# Substitutions in a nanobody against a Stenotrophomonas TonB domain

The target was a TonB C-terminal domain-containing protein from Stenotrophomonas.

Target sequence: MIGETADVEPKPVEKLPHFPRSIWMRSGSSLTCVVVVLDETGRPQEAIVSYPSRMGLTEQEKQVILSVQWTPAQVGGQVRPSLVSMDFEVR

Starting nanobody, numbered sequentially along the chain: EVQLQASGGGLVQAGGSLRLSCAASRSLSEFIELGWYRQAPGKQRELVASILVGVYLSYPDSVKGRFAISRDNAENTVYLQMNSLKPEDTAVYYCNTADFGFQSFWGQGTQVTVSS

Predicted structure:
Amino acid sequence: MIGETADVEPKPVEKLPHFPRSIWMRSGSSLTCVVVVLDETGRPQEAIVSYPSRMGLTEQEKQVILSVQWTPAQVGGQVRPSLVSMDFEVR
Amino acid sequence: EVQLQASGGGLVQAGGSLRLSCAASRSLSEFIELGWYRQAPGKQRELVASILVGVYLSYPDSVKGRFAISRDNAENTVYLQMNSLKPEDTAVYYCNTADFGFQSFWGQGTQVTVSS
């Protein structure tokens, strides 16, 4: 995955849904970063908070994040599982 | 700086097994991705096993069911168990990690040779 430089990066297939406001309310930070695992078809399989550390996602928050379909990553013209980052900033 | 030391390669008969080890100079919890790659002469480097976000295991079809990636957090070591080895598994095997900033780090390779 990251050890292979992607020729084609994943992109959301449709407009992103409303992100859970509860993530911002619980993080205590102006920035919350979520990493999502995509399979070789671009389907989300797992999501974690990468910043702030030790923060979790509620089941409802996870379902919203995992509902986003992506185009798959490609390396050398072949589809691969990958990671994408979703950053949530509060002004 | 991240340093990775791969070991465990060697010569093995077809049908045999080997376990590769990759010792990391930092805690494995600092990495969002752990992986093993291989490169045979005249071929492009290919992924053979990965752990994503500590839990998602991925293998290409060519090794699925025969290879297993695992880790020991206390020893800061990533493993690749290779079973039912075939001559086409002959390659130099590399371990690779990525941190939460998506910076990639490579170890030196270890040669695996599978005789028919």
């Amino acid at each position: 995955m990251i050890g292979e430089t992607a020729d084609v990066e994943p992109k959301p297939v449709e407009k992103l849904p409303h992100f859970p406001r509860s993530i911002w309310m619980r993080s205590g930070s102006s920035l919350t970063c979520v990493v999502v695992v995509l399979d070789e078809t671009g389907r989300p399989q797992e999501a974690i908070v990468s910043y702030p550390s030790r923060m979790g996602l509620t089941e409802q928050e996870k379902q919203v994040i995992l509902s986003v379909q992506w185009t798959p990553a490609q390396v050398g013209g072949q589809v691969r599982p990958s990671l994408v980052s979703m950053d949530f900033e509060v002004r | 700086e991240v340093q990775l030391q791969a070991s465990g390669g060697g010569l093995v008969q077809a049908g045999g097994s080997l376990r590769l080890s990759c010792a990391a100079s930092r805690s494995l919890s600092e990495f969002i991705e752990l992986g093993w790659y291989r490169q045979a002469p005249g071929k492009q480097r290919e992924l053979v096993a990965s752990i994503l976000v500590g839990v998602y295991l991925s293998y290409p079809d060519s090794v699925k069911g025969r290879f297993a990636i695992s880790r020991d957090n206390a020893e800061n070591t990533v493993y690749l168990q290779m079973n039912s080895l075939k001559p086409e598994d002959t390659a130099v095997y590399y371990c690779n990690t990525a941190d939460f900033g998506f910076q990639s780090f490579w170890g030196q390779g270890t040669q695996v040779t599978v005789s028919s």

Nothing here was measured: all structures and effects on binding are computed predictions.

## E33Q

E33Q was expected to improve binding. In CDR1, Glu33 had hydrogen-bonded to the backbone of the target's Met1 and Ile2. Gln33 touched both but bonded only to Ile2. The binder's Tyr37 switched its hydrogen bond from the target's Gly3 to Glu4, and its Ser104 reached Ile2. A neutral amide may suit this acidic stretch better than a carboxylate. E33Q was carried forward.

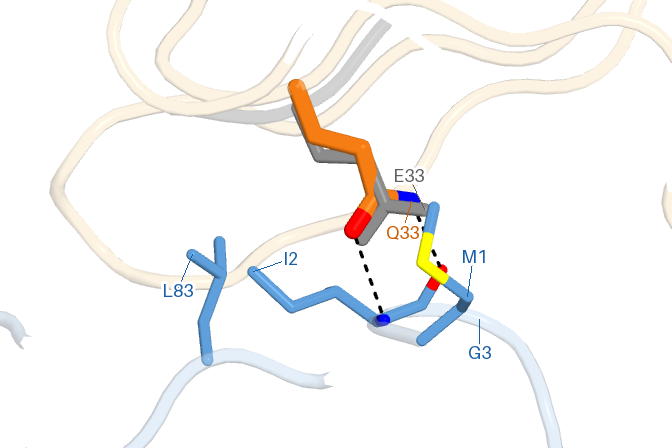
E33Q beside target Met1, Ile2, Gly3 and Leu83, with the old side chain gray, the new one orange and target residues blue. Dashes in these pictures mark polar contacts in a single prediction; a bond that most other predictions lack is treated as absent in the text.

## Y56N/N96E

Y56N/N96E greatly weakened predicted binding. In CDR2, Tyr56 had rested against the target's Val37 and Gln45, whereas Asn56 found no lasting contact. CDR3 position 96 only grazed the target's Ile2 before and after. The lost ring is a plausible cause, though neither substitution was tested alone.

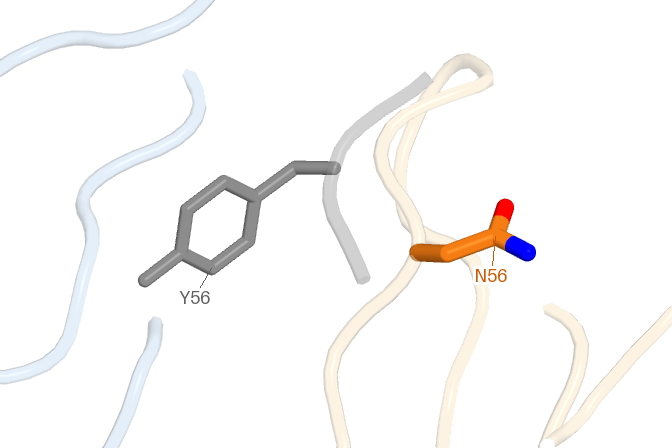
Y56N, with the old binder laid onto the new pose and no target residue near enough to draw.

## N96R/F100T

Against this target, N96R/F100T was modelled as strongly unfavorable. Arg96 gained a hydrogen bond to the backbone of the target's Ile2, but the binder's Gln33 and Ser104 stopped packing there. Also in CDR3, Thr100 touched the target's Ser50 where Phe100 had touched Ile48. The long arginine may have disturbed its neighbors.

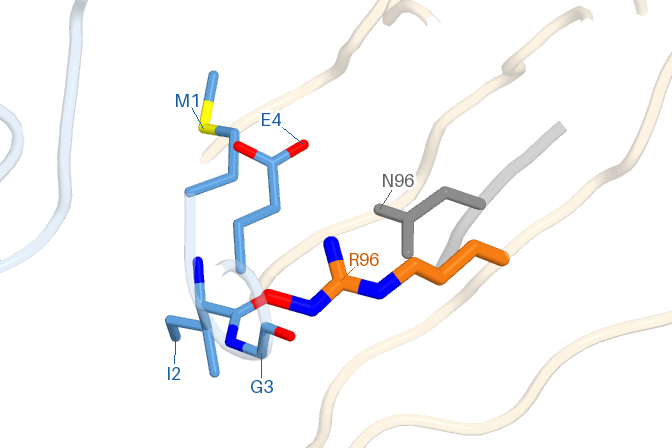
N96R near target Met1, Ile2, Gly3 and Glu4.

## S58R

S58R seemed, in the prediction, to hurt binding badly. Ser58 in CDR2 had sat against the target's Pro81, and the mutant could not be placed reliably. There may be too little room for a long, charged side chain.

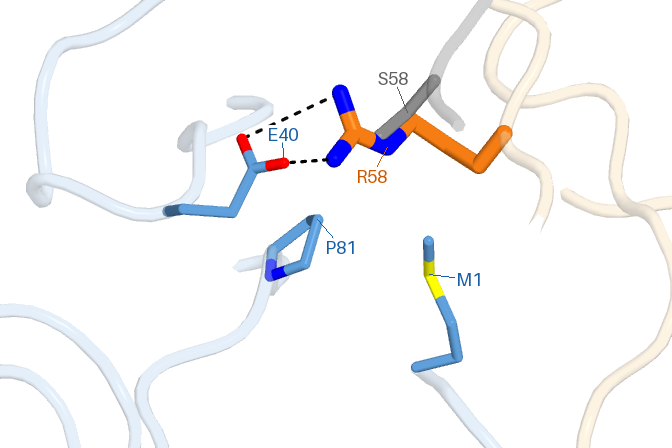
S58R with target Met1, Glu40 and Pro81.

## F102I

Taken alone, F102I was predicted to bind less tightly than the best design so far. Phe102 in CDR3 had touched the target's Ile2 and Val35, while Ile102 reached only Ile2. Hydrophobicity alone was apparently not enough to replace the ring's reach.

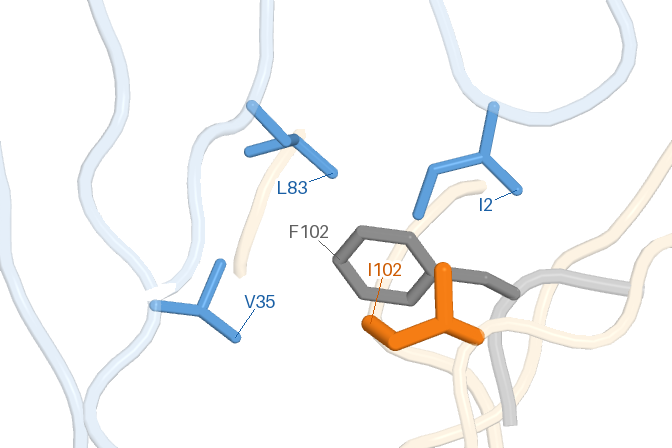
F102I with target Ile2, Val35 and Leu83.

## S50W/Y56Q

S50W/Y56Q was expected to weaken binding considerably. The binder's Ser50, in CDR2, had only brushed the target's Met1, whereas Trp50 lay against Met1, Pro81 and Ser82. However, Gln56 lost the tyrosine's contacts, and the binder's Leu52 and Ile32 left the target's Met1 and Leu83, respectively. The tryptophan may have gained ground at their expense.

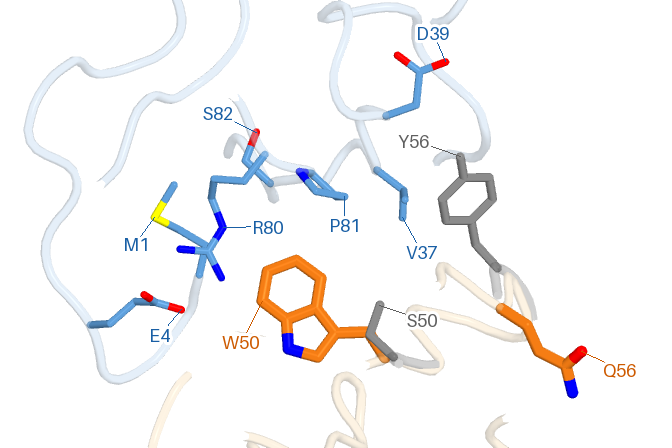
S50W/Y56Q with target Met1, Val37, Asp39, Pro81 and Ser82.

## Y56L/F100G

Y56L/F100G reduced predicted binding. Leu56 kept the target's Val37 and exchanged Gln45 for Asp39 and Pro81, while Gly100 gave up the target's Ile48. Unlike the two amides, leucine stayed in contact, suggesting that position 56 suits a nonpolar surface. Either substitution could have caused the decline.

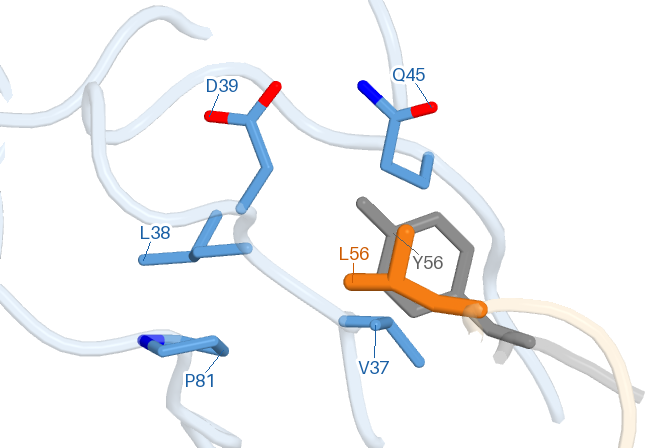
Y56L with target Val37, Asp39, Gln45 and Pro81.

## V53Y

V53Y was computed to be highly unfavorable. Val53 in CDR2 had fitted against the target's Val37, Glu46 and Ile48. Tyr53 lost Val37, and the binder's Val55 came away from Glu46. The ring was probably too bulky to let the loop settle against these strands.

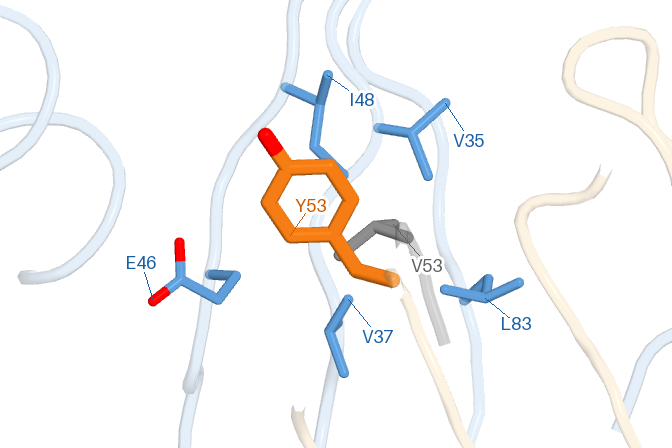
V53Y with target Val37, Glu46 and Ile48.

## S104G

S104G seemed not to matter for predicted binding. Removing this CDR3 side chain loosened contact with the target's Ile2, while the binder's Phe102 picked up the target's Leu83. The serine appeared dispensable, but the best design so far retained it.

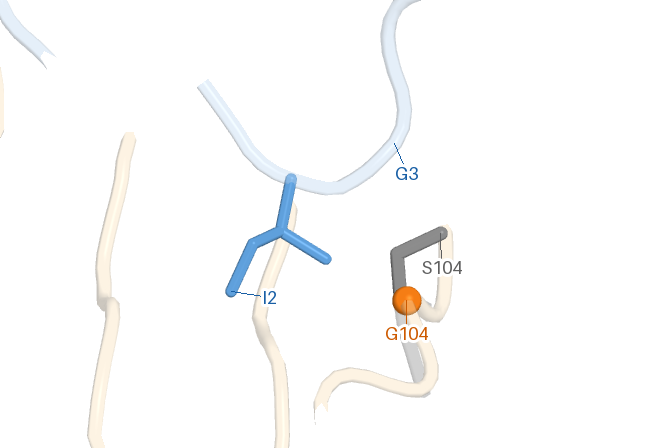
S104G near target Ile2 and Gly3.

## V53L/A98K

The V53L/A98K mutant was predicted to bind far less tightly than the best design so far. No dependable pose emerged. Both substitutions enlarged side chains already in contact: Val53 at the target's strands, and CDR3's Ala98 at the target's Ile2. Crowding at either is plausible.

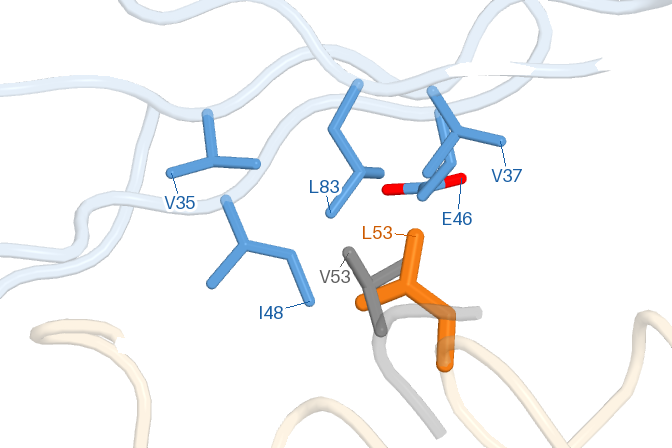
V53L with target Val37, Glu46 and Ile48.

## L52I

L52I was expected to weaken binding sharply. In CDR2, Ile52 touched the target's Met1, Val37 and Leu83, just as Leu52 had, so its own contacts did not explain the result. Elsewhere, the binder's Ile32, Tyr37 and Ser104 lost interactions. Branching nearer the backbone may have shifted the fit.

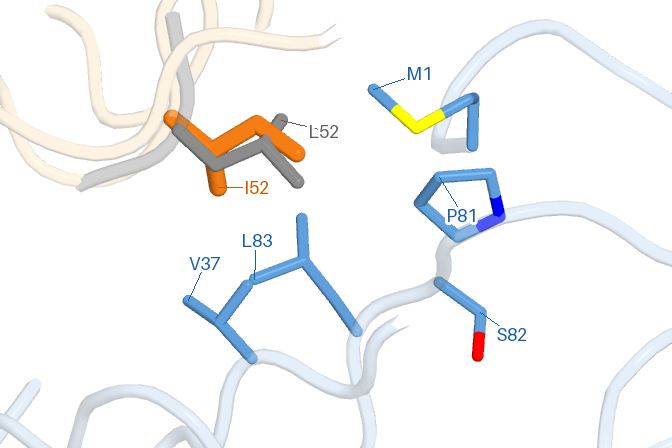
L52I with target Met1, Val37 and Leu83.

## I32Y

I32Y severely weakened modelled binding. Ile32 in CDR1 had nestled among the target's Val35, Ile48 and Leu83, and the mutant had no trustworthy pose. That hydrophobic patch probably could not accommodate a larger ring with a polar tip.

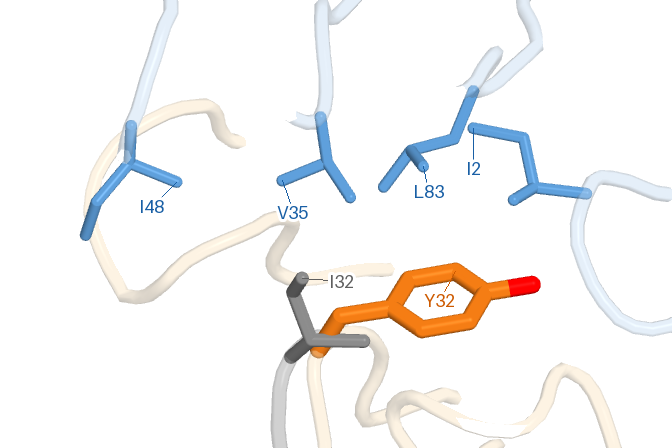
I32Y with target Val35, Ile48 and Leu83.

## V53G/G54E

For V53G/G54E, the prediction was favorable. Gly53 only skimmed the valine's former partners, but Glu54 formed a backbone hydrogen bond to the target's Glu46, where Gly54 had made no stable contact. The binder's Leu52 added the target's Pro81 and Ser82, and its Ser50 met Met1. Less bulk may have let CDR2 settle closer, although the two effects could not be separated. Both substitutions joined E33Q.

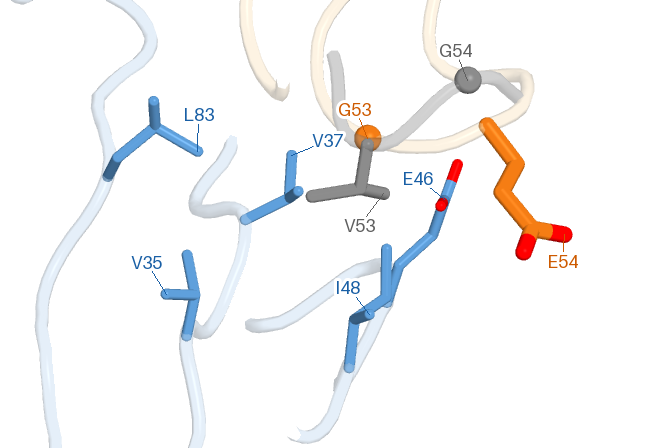
V53G/G54E with target Val37, Glu46 and Ile48.

## S50A/F100N

S50A/F100N seemed to make little difference to computed binding. Ala50 preserved contact with the target's Met1. Asn100 lost the target's Ile48 but hydrogen-bonded to the backbone of the target's Ser50. An aromatic ring at position 100 thus appeared optional. Neither substitution was kept.

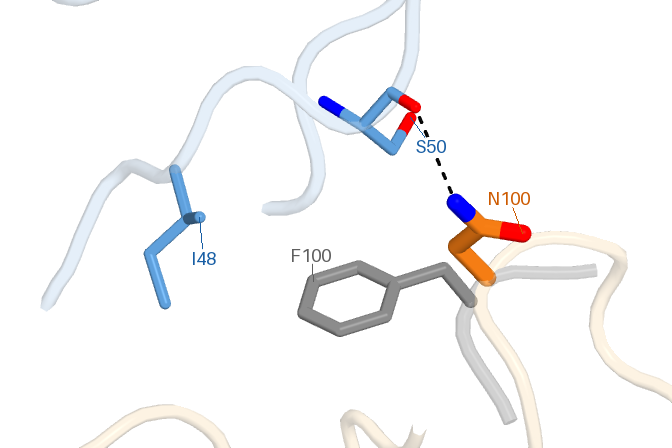
F100N with target Ile48 and Ser50.

## L52V/G53K

L52V/G53K was predicted to bind much less tightly than the best design so far. Val52 fell short of the target's Pro81 and Ser82, Lys53 leaned on Ile48, and the binder's Glu54 lost its bond to the target's Glu46. Shortening position 52, refilling position 53, or both may have unseated the loop.

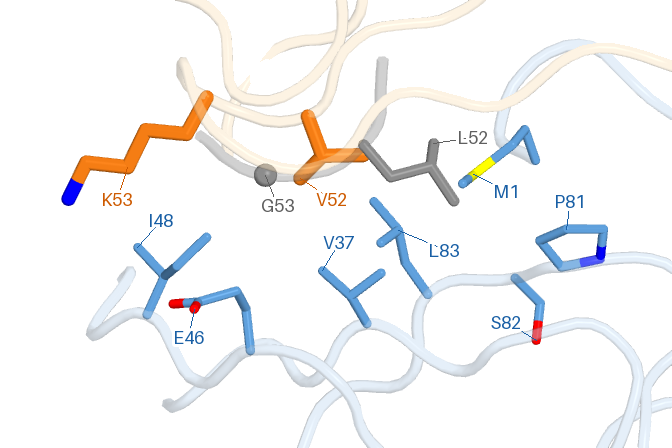
L52V/G53K with target Val37, Glu46, Ile48, Pro81 and Ser82.

## Q33W/L52I

Q33W/L52I was expected to impair binding greatly. Trp33 touched the target's Ile2 but lacked glutamine's hydrogen bond, and Ile52 lost the target's Ser82. Both left the target's Met1, as did the binder's Leu47 and Ser50. Since L52I had already fared poorly alone, the tryptophan's share was uncertain.

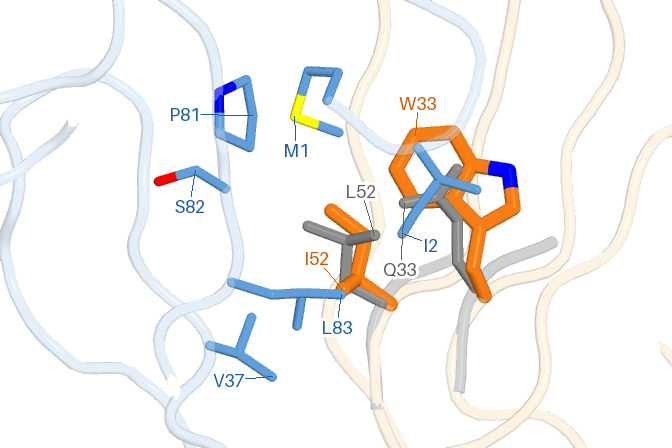
Q33W/L52I with target Met1, Ile2, Val37, Ser82 and Leu83.

## F102D/S104D

F102D/S104D weakened predicted binding. Phe102 had by then spanned the target's Ile2, Val35, Leu83, Val84 and Ser85, and Asp102 held none of them. Asp104 left the target's Ile2, and the binder's Gln33 and Tyr37 lost their hydrogen bonds. Short, charged side chains probably suited this largely nonpolar surface poorly.

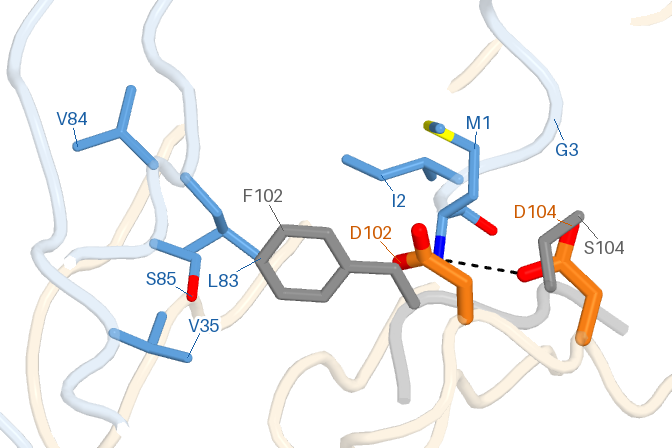
F102D/S104D with target Ile2, Val35, Leu83, Val84 and Ser85.

## L52N

L52N was modelled as very unfavorable, and its placement was uncertain. Leu52 had bridged the target's Met1, Val37 and the stretch from Pro81 to Leu83. Asparagine branches like leucine but is polar, so this site seems to need hydrophobicity as well as shape.

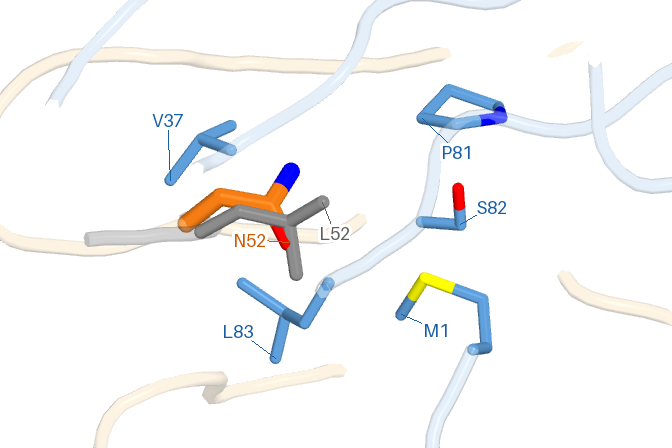
L52N, laid onto the earlier design's pose, with target Met1, Val37, Pro81, Ser82 and Leu83.

## V55S/F100M

V55S/F100M seemed to help predicted binding. In CDR2, Ser55 kept valine's backbone hydrogen bond to the target's Glu46 and added one through its hydroxyl, a natural partner for an acidic residue. Met100 retained the target's Ser50 but released Ile48, which the binder's Ile32 now touched. Neither substitution was tested alone, and both were kept.

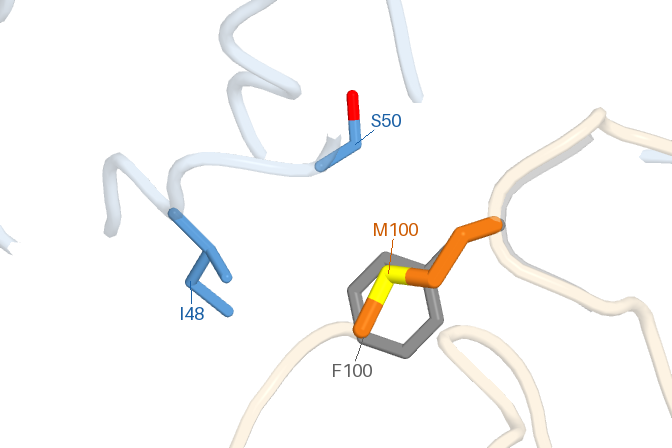
F100M with target Ile48 and Ser50.

## The final design

The best design overall carried E33Q/V53G/G54E/V55S/F100M. It was predicted to bind far better than the starting nanobody, with a confidently modelled interface.

Final sequence: EVQLQASGGGLVQAGGSLRLSCAASRSLSEFIQLGWYRQAPGKQRELVASILGESYLSYPDSVKGRFAISRDNAENTVYLQMNSLKPEDTAVYYCNTADMGFQSFWGQGTQVTVSS

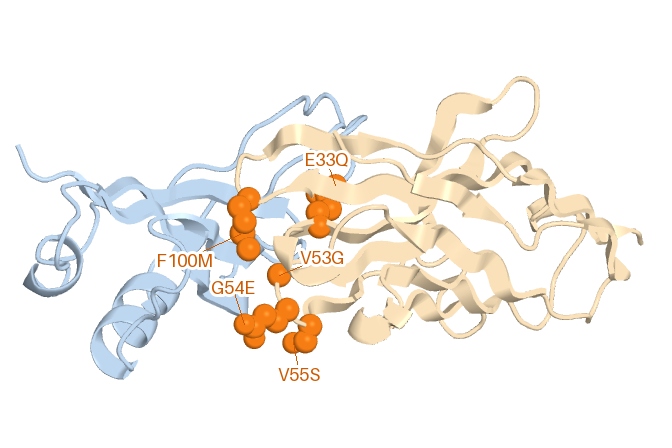
The final complex, with the target pale blue, the binder pale orange and side chains that differ from the start as orange spheres.

## What this target wants from a binder

The predictions favored closely fitting hydrophobic side chains over the target's Ile2, Val35, Val37, Ile48 and Leu83. The binder supplied these through Ile32, Phe102 and especially Leu52, where even isoleucine fared badly. Tyr56 covered the target's Val37, Gln45 and Pro81, and every mutant lacking it did worse, although each carried a second substitution.

Around this core, the predictions favored neutral Gln33 against the backbone of the target's Ile2, and a CDR2 with Gly53, Glu54 and Ser55 hydrogen-bonding along the target's Glu46. The binder's Glu54 bonded through its backbone and sat close to that like charge, so its acidity should not be assumed helpful. Binder position 100 accepted asparagine or methionine in paired substitutions, and position 104 tolerated glycine.

The predictions argued against added bulk at binder positions 32, 53 and 58, and against polar replacements for the hydrophobic anchors. A new contact was no guarantee of progress when it came with the loss of neighboring ones.